# Recognition of a haloacid dehalogenase-like hydrolase by a minibinder

The surface covered by this 66-residue minibinder is formed by a helix near the target's C-terminus, adjacent strands and their loops, and mixes hydrophobic with charged side chains. The target is a putative haloacid dehalogenase-like hydrolase from Leptospirillum ferrooxidans, possibly a single domain of it. All structures and outcomes here were computed, and none was measured in an assay.

Target sequence: MSDKWVILCDFDGTITFDETFVAILTRFAPVLASELIPQMYDLTLTLKEGVRRIMESIESVHYPEMLEMISAAPIRKGFFEMLGGLAACHIPFLIVTGGVSEFVRAALKGVPEGVSSIYGMTVDHSGPFLKISSNLESESELVAKVRLLDQFPGSRFICIGDSVTDLQLALRCDIVFSRGRLSSYLEDRKIDFFPFENFFDIARILDRIICQPSLEIS

Starting binder: QQFSPRLVRYLYRVLFRIRDGLLSREEQRAEFARIERILAQNRERFAQDPVFRRIEAFFARVRASR

Folding the sequences together gives this model.
Amino acid sequence: MSDKWVILCDFDGTITFDETFVAILTRFAPVLASELIPQMYDLTLTLKEGVRRIMESIESVHYPEMLEMISAAPIRKGFFEMLGGLAACHIPFLIVTGGVSEFVRAALKGVPEGVSSIYGMTVDHSGPFLKISSNLESESELVAKVRLLDQFPGSRFICIGDSVTDLQLALRCDIVFSRGRLSSYLEDRKIDFFPFENFFDIARILDRIICQPSLEIS
Amino acid sequence: QQFSPRLVRYLYRVLFRIRDGLLSREEQRAEFARIERILAQNRERFAQDPVFRRIEAFFARVRASR
């Protein structure tokens, strides 16, 4: 059996420098966001219900401005450089967001070489208000990241993430790169991970674990 | 100092296979002995390498769970 690596990477707060989806929800639905986001954090409202209520309260006329806002989001340093190396190694790199897949494409100016797939909600903005849907829905989440692992039987998994919503995925992955609150959860559980501040930190470790060293120039 | 990437990949590959029950008991015992030798030979030189430390911790957990 050969090692087949698959990388699953969060978007907001991981690829983007800041929590960009929360910023969008707050900008375009400030009253509902201020009311419902704390309830999602304290688990009295599911992410599925809370995100749907906030998103579907937004008039479709605002969708172009939401895309413009995400297009300006700062990207964490080293991301595109890491992707270039992963493409050369033929390692699948999946972006999995609890937000909108089109927001990922807007922020990255399309689908960069090295990104195999983007998973997230789909937005229908043809009616007066936004309507969201997802192919990875669970009872409590619009995008249940762990469901993607079943699509890659026999593979080894790498998680890159920063929040509590990445915890269940991280628990199922063979190697974890973590920053932010996710690191605290993993430390509390005595689970090993590689800390990172940017994607240069990640690429340096990946070069040793899954990619060929530079000495293989041939 | 950086522990050899070739050895890193070998050690992860074997440790994952042992963890997942893909080796016979005899194969597992042989690989444990080989892993112990590799780690012992390199520990003093690479004690501060975070990848080396993580492999040592992983090996300890796999061995304890066997």

Binder helix 1 lay against the target's Ile209, Trp5, Arg156 and Asp174, and helix 3 against its Asp192, Phe194, Ile205 and Arg208. Below, changed residues belong to the binder and the partners they touch to the target. Each variant was built on and compared with the current lead, initially the starting design.

Round 1. R19K+R61K replaced Arg19 in helix 1, salt-bridged to Asp174 near the like-charged Arg156, and Arg61 in helix 3, salt-bridged to Asp192. The predicted binding verdict was neutral, and the lead stood. Lys61 kept its bridge while Lys19 only grazed Asp174, suggesting that the latter bridge was dispensable here.

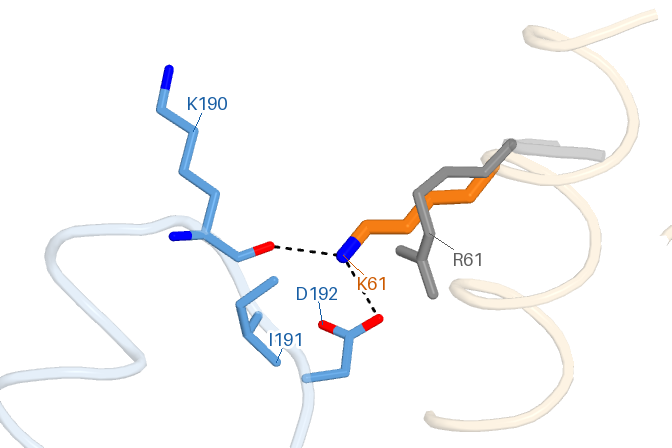
R61K beside target Lys190, Ile191 and Asp192, with the old side chain gray, the new orange and the target blue. In every panel, a dashed line is a polar contact in that particular model; the text goes by what most predictions agree on, which may be fewer bonds.

Round 2. P5I+F16W+R61M altered Pro5, which rested on Arg208, Phe16, which packed against Trp5, Arg156 and Asp174, and the salt-bridging Arg61. The computed call was a large loss. No reliable pose emerged. Tryptophan may have crowded its site, and methionine cannot form a salt bridge, but the effects were inseparable.

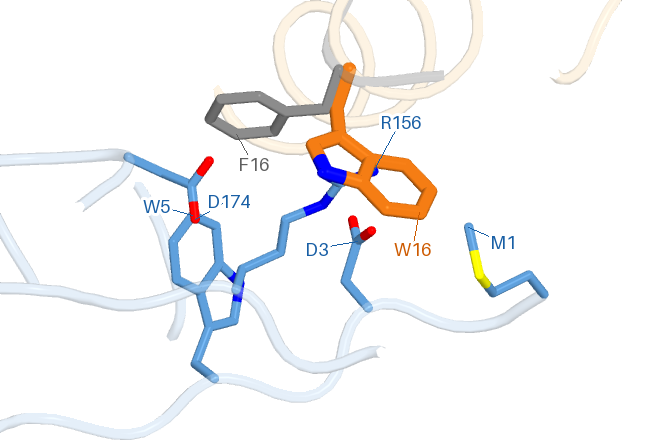
F16W laid onto the earlier pose, with target Trp5, Arg156 and Asp174.

Round 3. Q2Y+F16L changed Gln2, a loop residue lying on Arg208, together with Phe16. The pair was predicted to make the binder less potent than the current lead. Both new residues kept the same partners, so the contacts left the loss unexplained; leucine may have covered the patch less well than a flat ring.

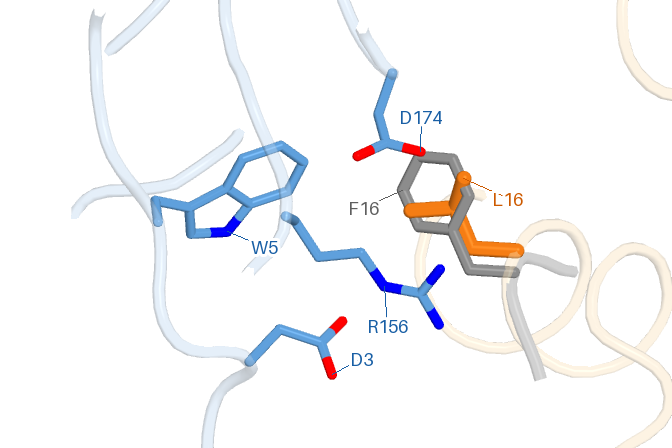
F16L with target Trp5, Arg156 and Asp174.

Round 4. R9E+F16L combined that leucine with replacement of helix 1's Arg9, which packed on Ile209 and hydrogen-bonded to the Cys211 backbone. The variant was modelled as a severely compromised binder. Its placement was uncertain. Glutamate cannot donate hydrogen bonds to backbone carbonyls, which may have compounded any cost of Leu16.

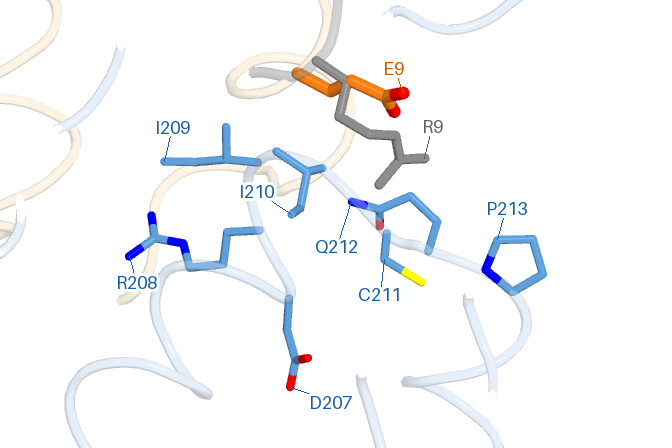
R9E beside target Asp207 through Pro213.

Round 5. P5E+R9S+R19D changed three helix 1 residues that touched Arg208, Ile209 and Asp174, respectively. The predicted verdict was unfavorable. The binder docked differently: Glu5 approached the like-charged Asp174, Ser9 bonded to that residue's backbone, and Asp19 paired with Arg208. Redistributing the helix's charge probably encouraged the move.

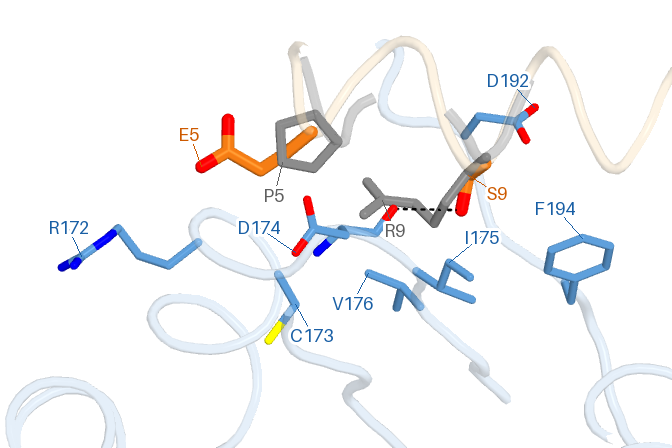
R9S and P5E with target Cys173, Asp174 and Asp192, the old binder laid onto the new pose.

Round 6. R9Y+L22F replaced the backbone-bonding Arg9 and Leu22, a loop residue without a steady partner. The computed call was a loss. No dependable pose was found; a rigid ring perhaps could not mimic arginine's flexible reach.

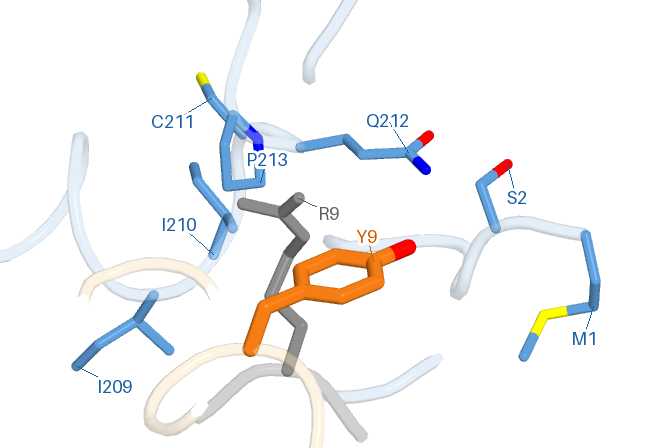
R9Y with target Ile209, Cys211 and their neighbors.

Round 7. R9V+R17L+L22F changed the same positions plus Arg17 in helix 1, which skimmed Arg156. The modelled binder was far less potent than the current lead. Docking was again unresolved. Valine is short and cannot donate a side-chain hydrogen bond, though Leu17 and Phe22 might also have contributed.

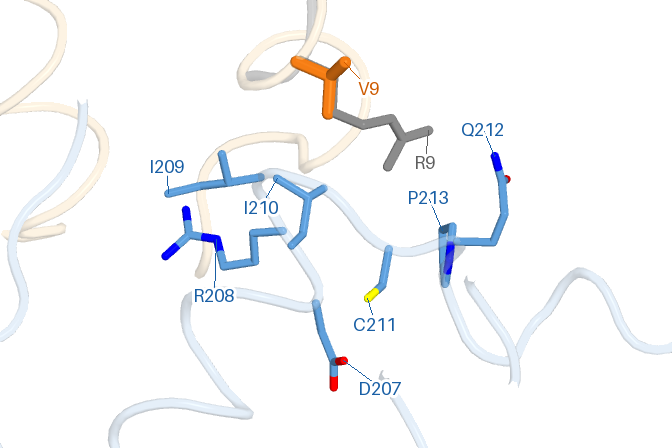
R9V laid onto the earlier pose, beside target Asp207 through Pro213.

Round 8. F3I+F16L+R19H altered loop residue Phe3, whose backbone bonded to Arg208, along with Phe16 and Arg19, both touching Asp174. The variant was predicted to be badly compromised. It had no well-defined pose. Isoleucine could in principle keep a backbone bond, so weakening two neighboring helix 1 contacts was one plausible cause.

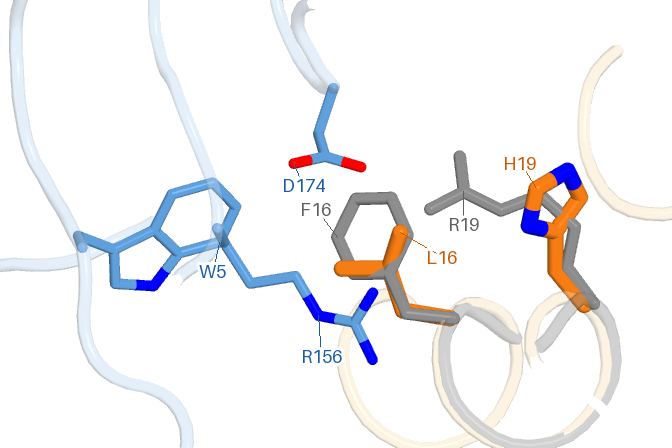
F16L and R19H laid onto the earlier pose, with target Trp5, Arg156 and Asp174.

Round 9. R54Y+A57S+F58Y reworked helix 3. Arg54 lay on Asp192 and Phe194 and bonded to the Phe193 backbone, Ala57 brushed Asp192, and Phe58 had no regular contact. The predicted verdict was favorable, and this became the current lead. Tyr54 packed against Ile175, Asp192, Phe193 and Phe194 and bonded to the backbones of Asp174 and Val176. Ser57 hydrogen-bonded to Asp192, and Tyr58 to Asp174. Broader packing and new hydroxyl bonds together apparently outweighed the loss of Arg61's bridge and Arg9's bond to Cys211.

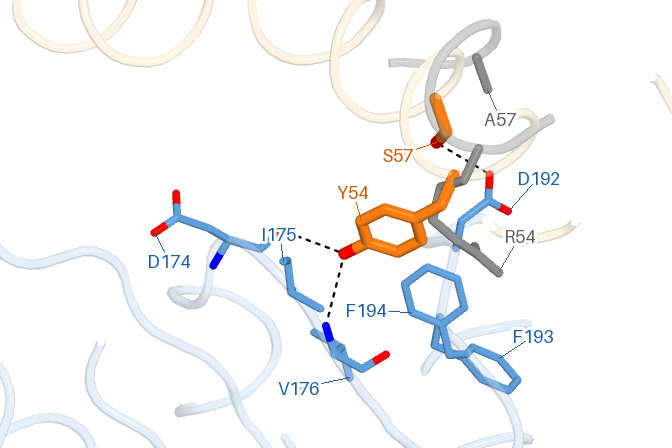
R54Y and A57S with target Asp174, Ile175, Asp192 and Phe194.

Round 10. R9A+Y12F+R19I changed Arg9, now bonded to the Asp207 backbone, Tyr12, which lay on Ile209 from helix 1, and the salt-bridging Arg19. The computed call was a loss. The pose shifted, and Phe12 reached Ile175 as well as Ile209, while Ala9 and Ile19 made only glancing contact. The extra packing seemingly could not replace two polar anchors.

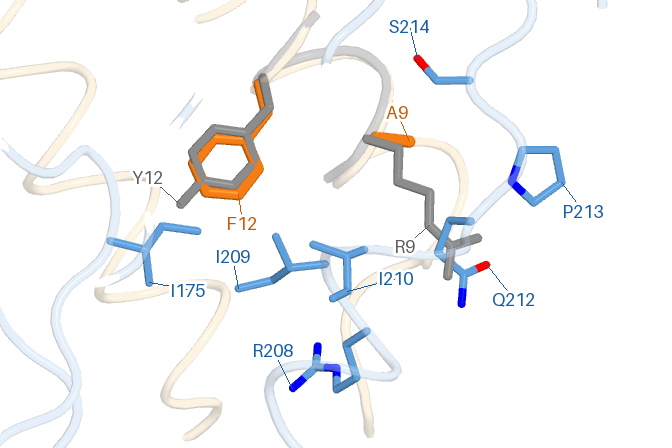
R9A and Y12F with target Ile175, Ile209 and Gln212.

Round 11. R19K+R61Y replaced Arg19, paired with Asp174, and Arg61, now only grazing Cys173 and Asp174. The variant was predicted to be much less potent than the current lead. No trustworthy pose resulted. Lys19 had been tolerated in round 1, so suspicion fell on bulky, uncharged Tyr61, although the lead had changed since then.

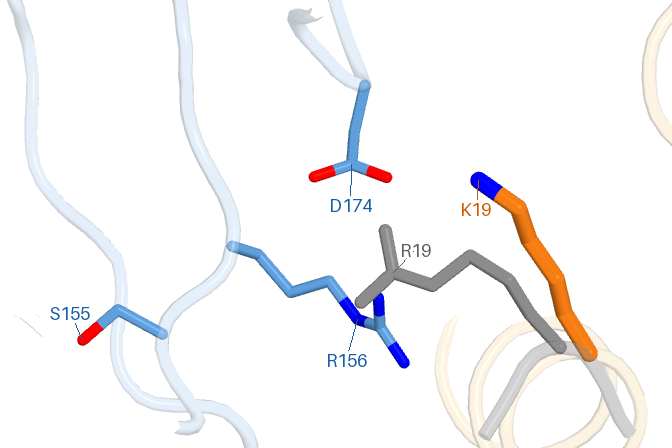
R19K with target Ser155, Arg156 and Asp174.

Round 12. R9A+R13S+Y54F shortened Arg9, bonded to Asp207, and Arg13, which touched Met1 from helix 1, and removed Tyr54's backbone-bonding hydroxyl. The variant was modelled as a greatly compromised binder. In a shifted pose, Ala9 and Ser13 scarcely reached the target, and Phe54 kept most of its packing without the hydrogen bonds. Loosening both helices at once probably explained the loss.

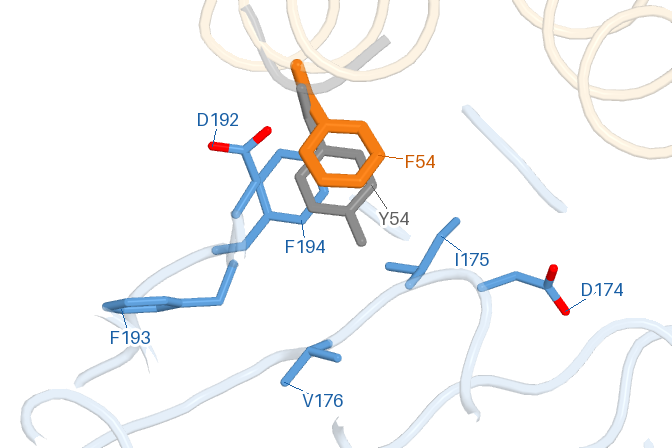
Y54F with target Asp174, Ile175, Val176 and Phe194.

Round 13. P5E+Q28E+S65A changed Pro5, by now just brushing Arg208, and two residues without steady contacts, Gln28 in helix 2 and Ser65 in helix 3. The predicted verdict was favorable, making this the current lead. Glu5 packed on Arg208, while Glu28 and Ala65 stayed clear of the target. Charge complementarity or steadier helices may have helped. Glu5 had also appeared in round 5's weaker variant, but there both Arg9 and Arg19 were missing.

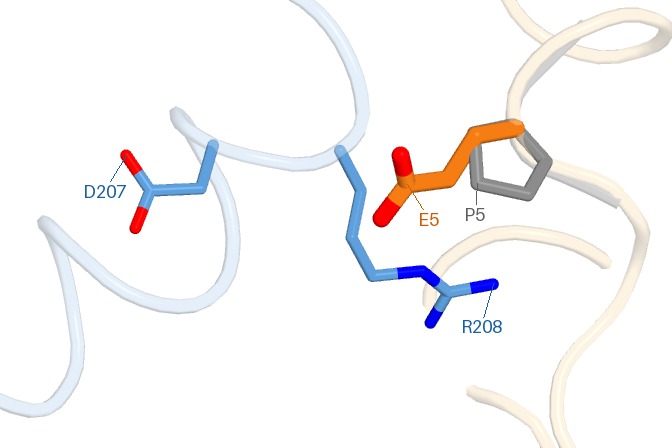
P5E with target Asp207 and Arg208.

Round 14. R9D+R61K replaced Arg9, bonded to the Asp207 backbone, and Arg61, now bonded to the backbones of Cys173 and Asp174. The computed call was a heavy loss. Asp9 had no stable partner, Lys61 made only faint contact, and Glu5 left Arg208. With lysine tolerated in round 1, the short, acidic Asp9 was the likelier cause.

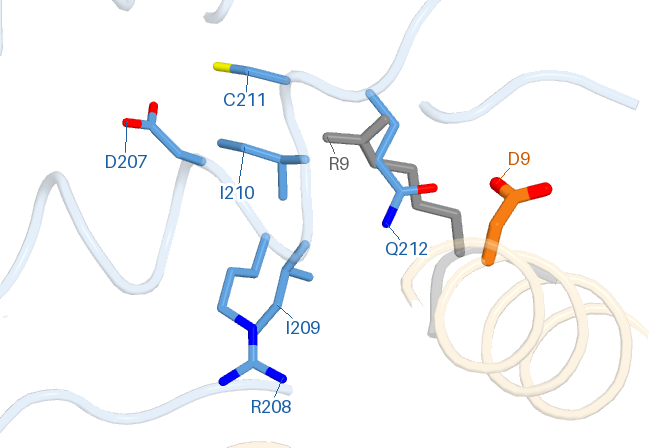
R9D beside target Asp207 through Gln212.

Round 15. D49N+S57M changed loop residue Asp49, salt-bridged to Arg208, and Ser57, hydrogen-bonded to Asp192. The pair was expected to leave the binder far less potent than the current lead. The complex could not be placed reliably. Losing the charge, the hydroxyl or both could have been responsible.

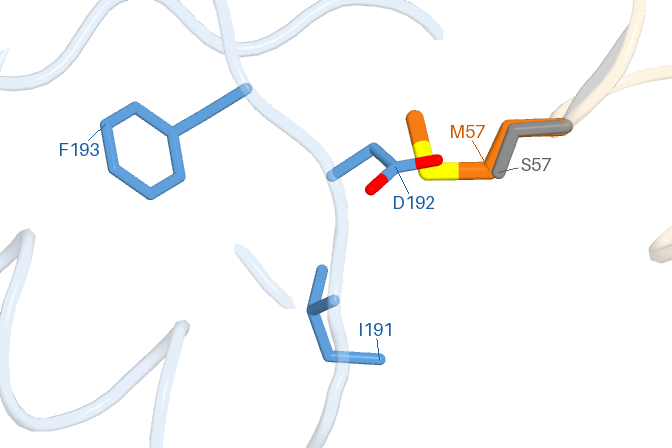
S57M laid onto the earlier pose, with target Ile191, Asp192 and Phe193.

Round 16. Q2N+Y12L trimmed Gln2, on Arg208, and Tyr12, on Ile209. The variant was modelled as an improved binder and became the current lead. Both residues kept their partners, while Arg9 gained packing on Ile209 and bonds to the Arg208 and Ile209 backbones. A few contacts lapsed, including Tyr54's bond to Asp174. The smaller side chains may have let helix 1 settle closer.

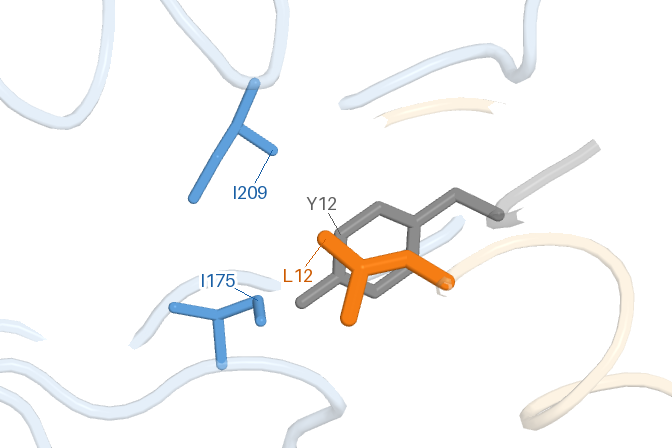
Y12L with target Ile175 and Ile209.

Round 17. F16L+R19F changed Phe16, packed against Trp5, Arg156, Asp174 and Ile175, and Arg19, bridged to Asp174. The predicted verdict was strongly unfavorable. Leu16 retained only Trp5 and Arg156, Phe19 found no lasting partner, and Arg9 lost the contacts it had just gained. Releasing one end of helix 1 apparently unsettled the other.

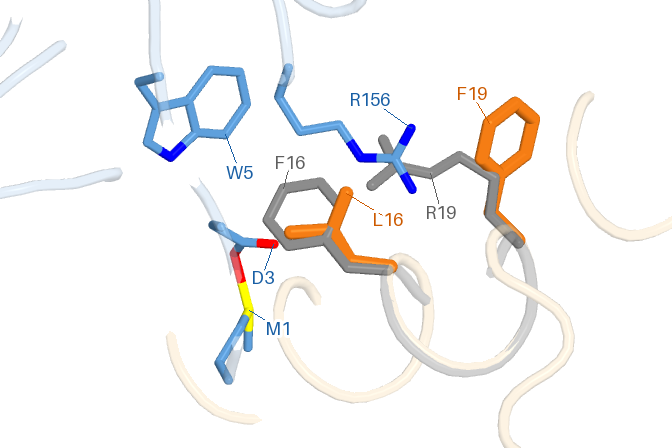
F16L and R19F with target Trp5 and Arg156, the old binder laid onto the new pose.

The best design was that of round 16, carrying Q2N+P5E+Y12L+Q28E+R54Y+A57S+F58Y+S65A. It was predicted to bind far better than the start, with a confidently modelled interface.

Final binder: QNFSERLVRYLLRVLFRIRDGLLSREEERAEFARIERILAQNRERFAQDPVFRYIESYFARVRAAR

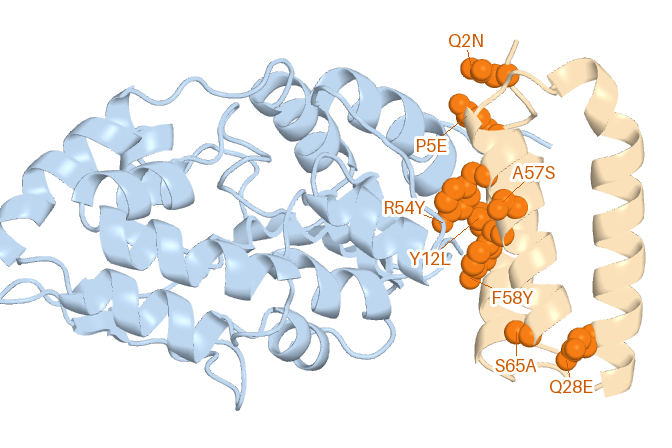
The final complex, target pale blue and binder pale orange, with side chains that differ from the start as orange spheres.

The predictions favored a binder with arginine at position 9, bonding to the target backbone at Asp207, Arg208, Ile209 and Cys211, and phenylalanine at 16, covering the Trp5 patch. Every variant replacing either fared worse, though always with other changes present. Elsewhere the best design placed leucine at 12 on Ile209, valine at 51 on Phe194 and Ile205, and tyrosine at 54 across Ile175 and Phe194. Tyr54's hydrogen bonds were absent from the final model, so its packing seemed the steadier contribution.

Around this core, the models favored complementary polar groups: binder Asp49 and Glu5 at the target's Arg208, Asp20 at Arg156, Ser57 at Asp192, and basic residues at 19 and 61 facing Asp174 and Asp192. They argued against short, acidic or aromatic residues at 9, leucine or tryptophan at 16, uncharged replacements at 19 and 61, and removing the polar groups at 49 and 57 together.